Engineer: The target is a bacteriocin immunity protein from Streptococcus: MNKEDLTLALVKAKIDPEVKKNPELLALIEEPLAELKKDRPVNLISAKFNRSLTVYLLGHQLKVPQIVIDLHKLMAAEAAAYEGRAFSSIMLGSILGGGGK

The starting design is a 92-residue minibinder: SKKKLIRLLKKLIKVVKAYKSPKQAIDVLKEINKEAKKKLSKKAADALMDLIQFGVSVLLDRINKGIPDKPLTPEEQQQFQQYIQKALKALQ

How does it sit?

Analyst: Structures and outcomes alike are computed rather than measured, with each substitution's effect inferred from a predicted interface. The binder's third helix supplies most contacts. Its M49 lies against target R51, Q53 against T54, and V56 against T54, L57 and L58. Binder L60 nestles among target L57, L62, I69 and H72, binder L59 and I63 meet target L62, and binder N64 hydrogen-bonds to target Q66. From the second helix, I26 touches target Q61 and L62, and L29 touches target L58. Binder F54 and Y83 rest on target F87.

Engineer: What happens with I26->L?

Analyst: Predicted affinity is about unchanged. Leucine keeps isoleucine's contacts with target Q61 and L62 and adds L58. As the binder shifts, its K30 and N33 reach target L58, but its L29 leaves that residue and its L60 leaves target L62. Gains and losses may cancel, and the starting design remains the parent sequence.

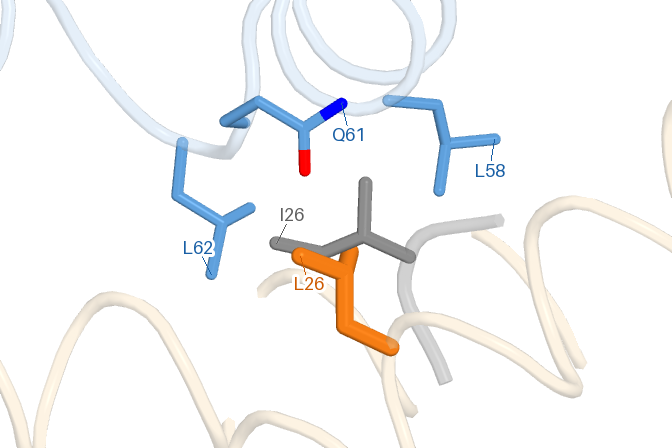
Binder I26->L beside target L58, Q61 and L62, with the old side chain gray, the new one orange and target residues blue. Dashes in these pictures mark polar contacts in a single prediction; some don't hold up in repeat predictions, and the text doesn't count them.

Engineer: And I26->W/M49->D/D50->F?

Analyst: The modelled interface deteriorates sharply. In the parent sequence, I26 meets target Q61 and L62, M49 meets target R51, and D50 sits near the like-charged target E83. The variant cannot be placed reliably on the target, so there are no new contacts to explain the loss.

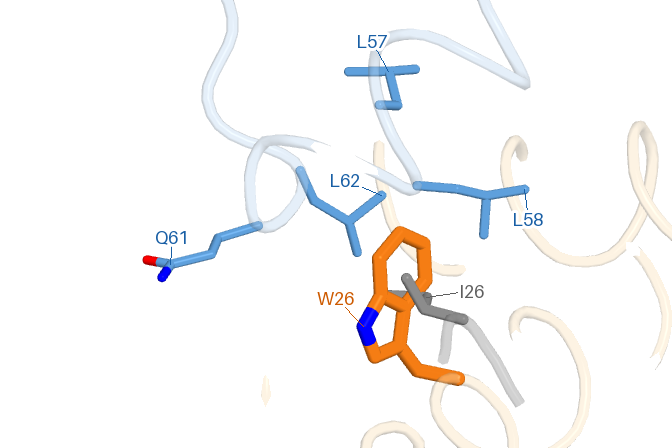
Binder I26->W with target L57, L58, Q61 and L62.

Engineer: How does L29->A/N33->P/K86->H fare?

Analyst: It is disfavored by the calculation. Alanine loses leucine's contact with target L58, and proline, which lacks a backbone amide hydrogen, may disturb the second helix. In the shifted complex, binder H86 reaches target F87 and binder D50 forms a salt bridge with target R51, but binder L60 and I63 both leave target L62. No single substitution can be blamed.

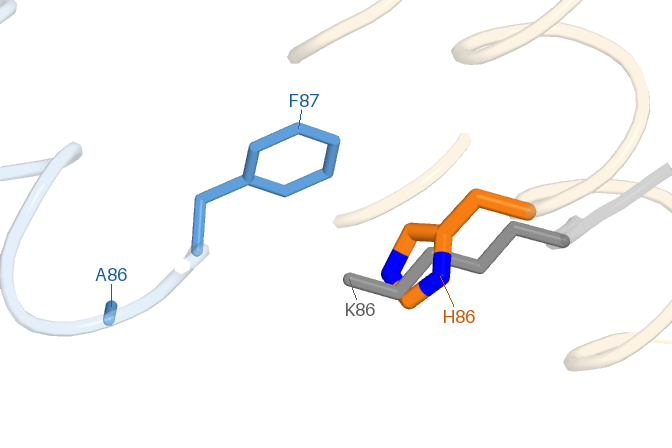
Binder K86->H with target A86 and F87.

Engineer: What about K30->I/F54->Y/L60->F?

Analyst: That combination is expected to reduce affinity. Binder I30 settles on target L58, position 54 trades target F87 for I90, and F60 adds target V64 to leucine's partners. However, the binder moves, its I26 and L29 lose target Q61 and L58 respectively, and its N64 no longer hydrogen-bonds to target Q66. The added bulk may displace useful contacts.

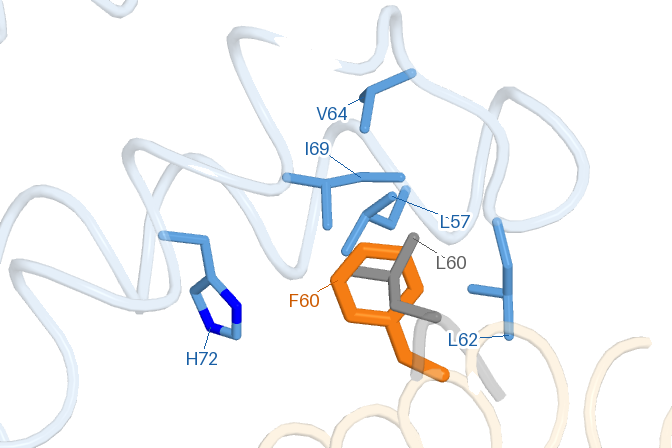
Binder L60->F with target L57, L62, V64, I69 and H72.

Engineer: What does N64->D do?

Analyst: It is predicted to boost binding. Aspartate keeps the hydrogen bond from the third helix to target Q66, rests against target I69 and forms a salt bridge with target K73. It is nearly the same shape as asparagine, so a negative charge facing that lysine is the likely benefit. This variant becomes the parent sequence.

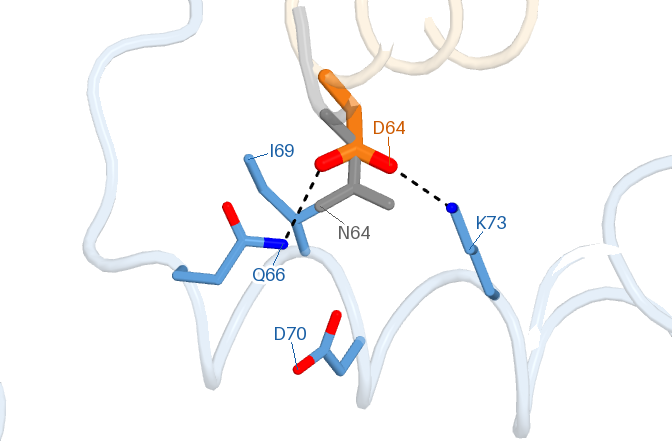
Binder N64->D with target Q66, I69, D70 and K73.

Engineer: And S57->A?

Analyst: The calculation has no real preference. Serine and alanine both touch target M91 from the third helix, suggesting that the hydroxyl contributes little. The parent sequence keeps serine.

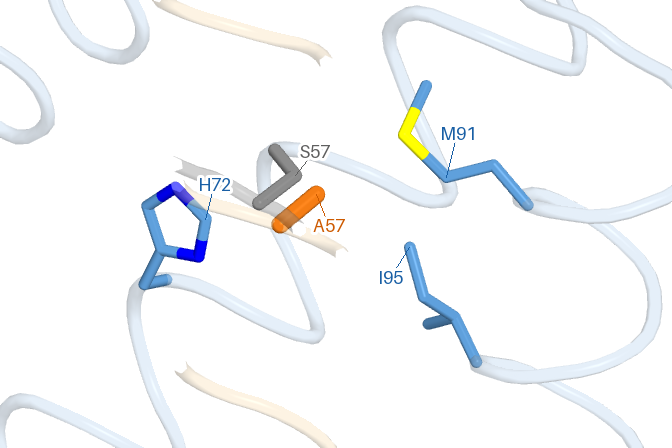
Binder S57->A with target H72, M91 and I95.

Engineer: How does D64->T compare?

Analyst: It comes out behind in the prediction. Threonine still touches target I69 but loses both the hydrogen bond to Q66 and the salt bridge with K73. A short, neutral polar side chain apparently cannot replace the carboxylate.

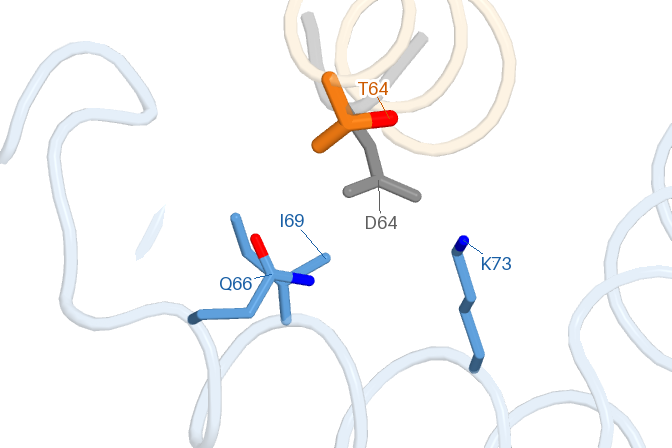
Binder D64->T with target Q66, I69 and K73.

Engineer: What about its neighbor, K65->T?

Analyst: This is predicted to diminish binding. The lysine only grazes target S94, and threonine only grazes target G98. Such marginal contacts do not explain the result.

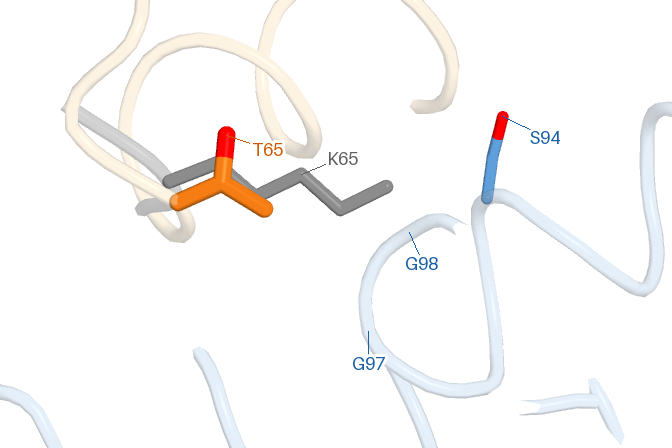
Binder K65->T with target S94, G97 and G98.

Engineer: What comes of I26->M/L29->I/L59->N?

Analyst: The modelled interface deteriorates. Binder M26 keeps target L62 but loses Q61, while position 29 stays at the fringe of target L58. Binder N59 and V56 now lie against target L62, and binder L60 leaves it. A polar amide may suit that leucine poorly, though its effect is not isolated.

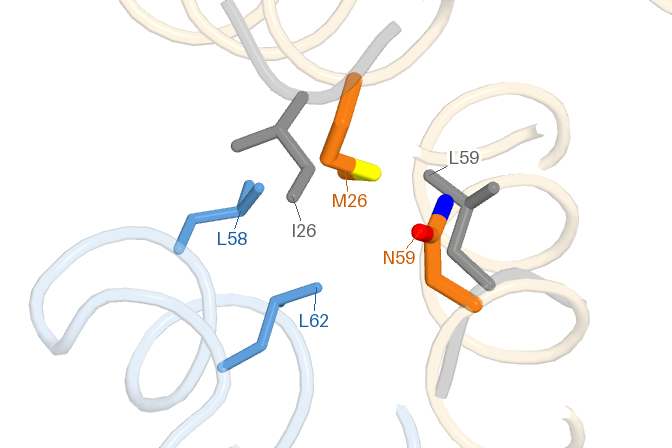
Binder I26->M/L59->N with target L58 and L62, the old binder overlaid on the new pose.

Engineer: And N33->Y/Q53->I/I63->V?

Analyst: Together they are expected to enhance affinity. On the second helix, Y33 lies against target V55 and L58, which asparagine scarcely reaches. Binder I53 keeps target T54 and adds F87, while the smaller V63 draws back from target L62. The binder shifts, bringing its D64 snugly against target K73 and taking its L60 off target L62. Fuller coverage of nonpolar surface plausibly explains the gain, but the credit belongs to the set. All three join D64 in the parent sequence.

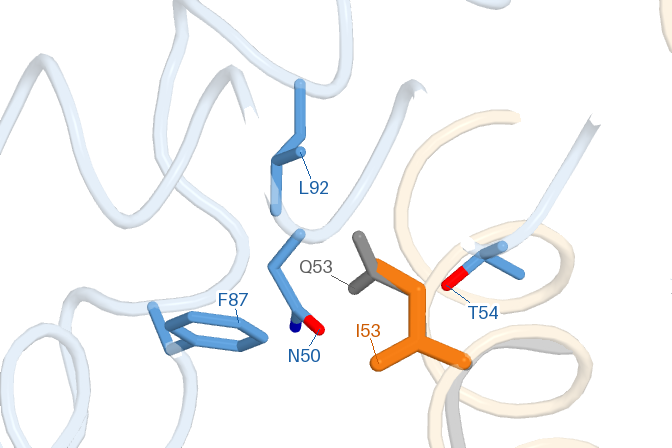
Binder Q53->I with target N50, T54, F87 and L92, the old binder overlaid on the new pose.

Engineer: How does P22->F/K30->F/M49->F fare?

Analyst: It is strongly disfavored by the calculation. Binder F22 meets target L62 and F30 covers target L58 and G59, where the old residues make only glancing contact. But F49 gives up methionine's hold on target R51, and the repositioned binder loses a hydrogen bond between its D27 and target Q61. Three new rings may be too much to accommodate together.

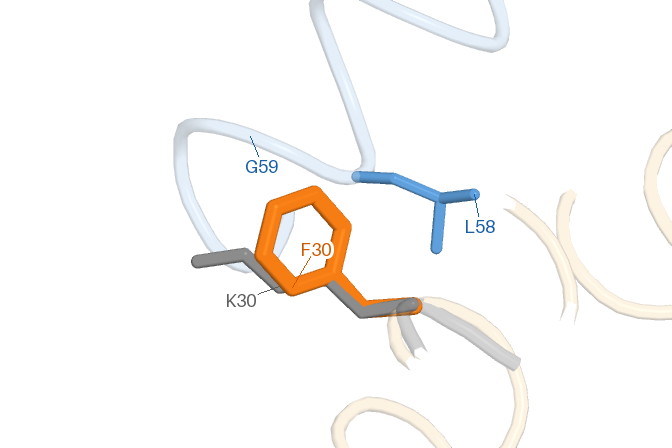
Binder K30->F with target L58 and G59, the old binder overlaid on the new pose.

Engineer: What about I53->M/S57->Y/L59->W?

Analyst: This variant comes out behind in the prediction. Binder M53 keeps target T54 and exchanges F87 for N50, R51 and M91. Binder Y57 leans on target H72, and W59 hydrogen-bonds to the backbone of target L62. Meanwhile the binder shifts, its I26 and D27 lose target Q61, and its V56 loses target L57. Those losses may outweigh the new contacts.

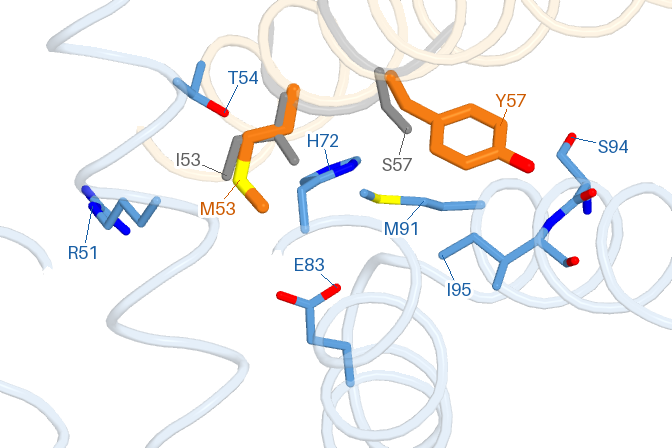
Binder I53->M/S57->Y with target residues including R51, T54, H72 and M91, the old binder overlaid on the new pose.

Engineer: And L29->V/A36->L/D64->V?

Analyst: It is expected to reduce affinity greatly. Binder V29 loses a faint contact with target L58, and position 36 has no consistent partner before or after. Binder V64 retains only target I69, giving up Q66 and K73, and the shifted binder also lets go of target Q61. Losing the carboxylate probably contributes, as with threonine, though the other substitutions may add to the damage.

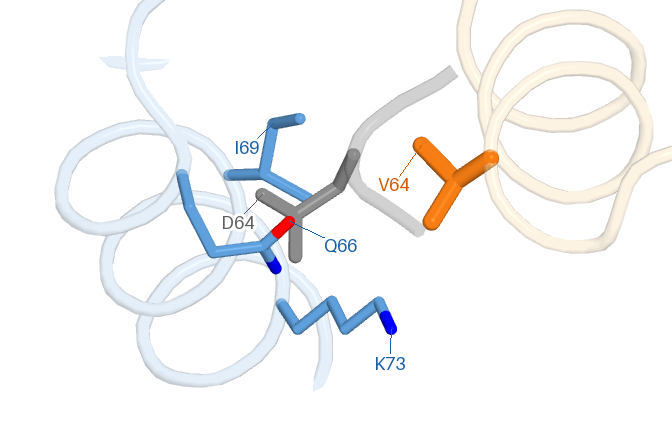
Binder D64->V with target Q66, I69 and K73.

Engineer: What does D64->Y do?

Analyst: The calculation disfavors it. Tyrosine spreads over target Q66, I69 and K73, but without aspartate's hydrogen bond or salt bridge. The binder moves, gaining contacts with target R85 and A86 while its M49 leaves target R51. Covering the same residues seems a poor substitute for pairing with their polar groups.

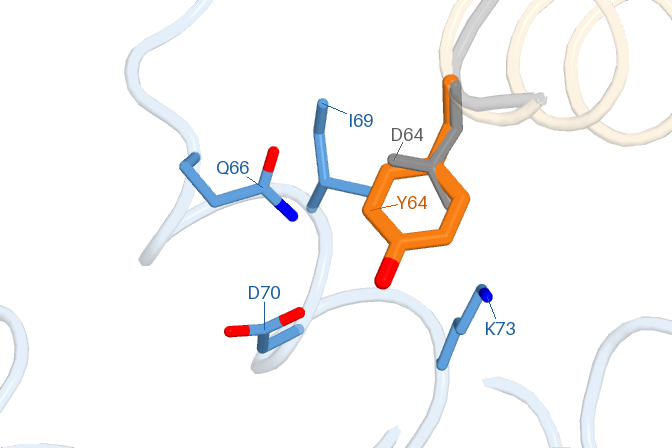
Binder D64->Y with target Q66, I69, D70 and K73, the old binder overlaid on the new pose.

Engineer: How does A36->L/M49->F/I53->R compare?

Analyst: It comes out about level in the prediction. Binder L36 again finds no partner, while F49 this time keeps target R51 and adds T54 and V55. In the shifted complex, binder R53 leaves target T54 but keeps F87, hydrogen-bonds to N50 and forms a salt bridge with E83. It also sits near target R51 and R85, whose positive charges may offset those gains. The parent sequence stands.

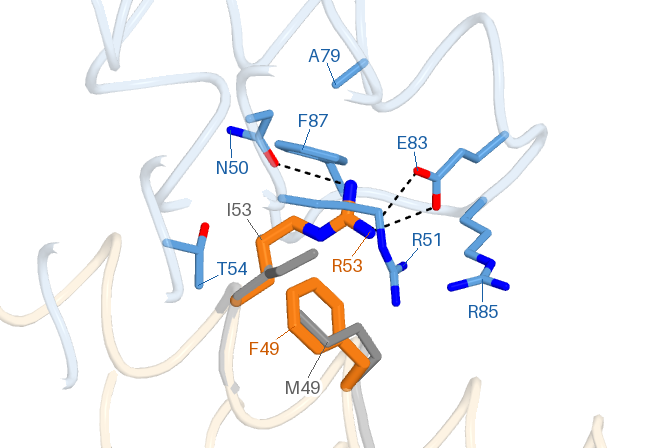
Binder I53->R/M49->F with target residues including N50, R51, E83, R85 and F87, the old binder overlaid on the new pose.

Engineer: And K38->R?

Analyst: Modelled binding is essentially unaltered. Neither side chain makes lasting contact with the target from this binder loop, and the charge is conserved. The substitution is not carried forward.

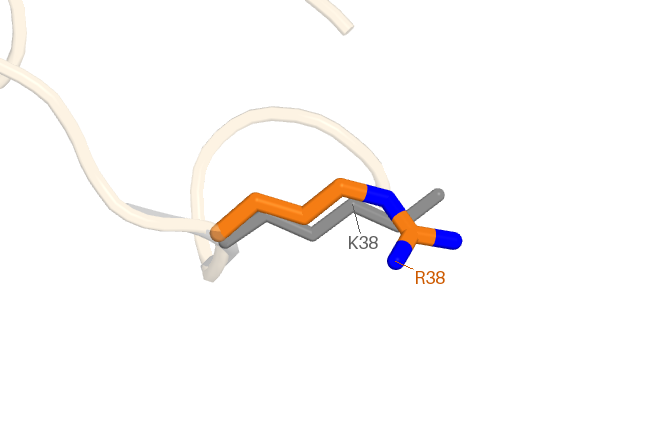
Binder K38->R, the old binder overlaid on the new pose, with no target residue close enough to draw.

Engineer: Which design is best overall?

Analyst: The one carrying N33->Y/Q53->I/I63->V/N64->D, which comes out far ahead of the start in the prediction and has a confidently modelled interface. Its sequence is: SKKKLIRLLKKLIKVVKAYKSPKQAIDVLKEIYKEAKKKLSKKAADALMDLIIFGVSVLLDRVDKGIPDKPLTPEEQQQFQQYIQKALKALQ

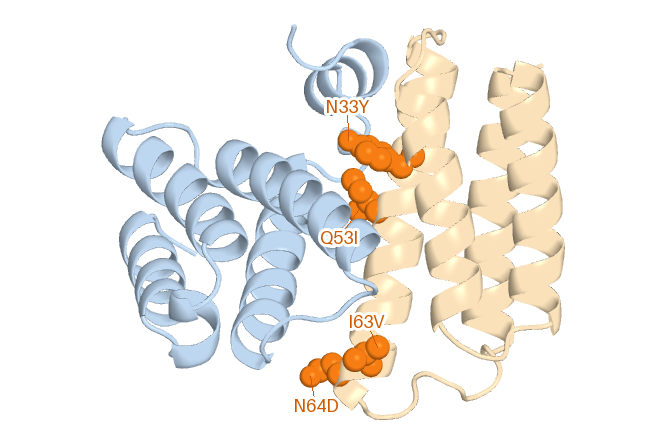
The whole final complex, with the target pale blue, the binder pale orange and side chains that differ from the start as orange spheres.

Engineer: So what does this target want from a binder?

Analyst: The predictions favor a largely nonpolar face across two helices. Binder I26, Y33, I52 and V56 surround target L58, with Y33 also covering target V55. Binder I53 spans target T54 and F87, M49 lies along target R51, and L60 sits against target L57, I69 and H72. The aromatic at 33 and the branched aliphatic residues at 53 and 63 are supported only as a group. Leucine is tolerated at 26, as are phenylalanine at 49 and arginine at 53 in combination.

Among polar contacts, binder D27 hydrogen-bonds to target Q61, but the clearest preference is aspartate at 64, which pairs with target Q66 and K73 despite the nearby target D70. The predictions disfavor the neutral replacements tried there, threonine at 65, and the combination that puts proline in the second helix. They also disfavor sets of bulky substitutions that gain local contacts while pulling the binder away from target Q61.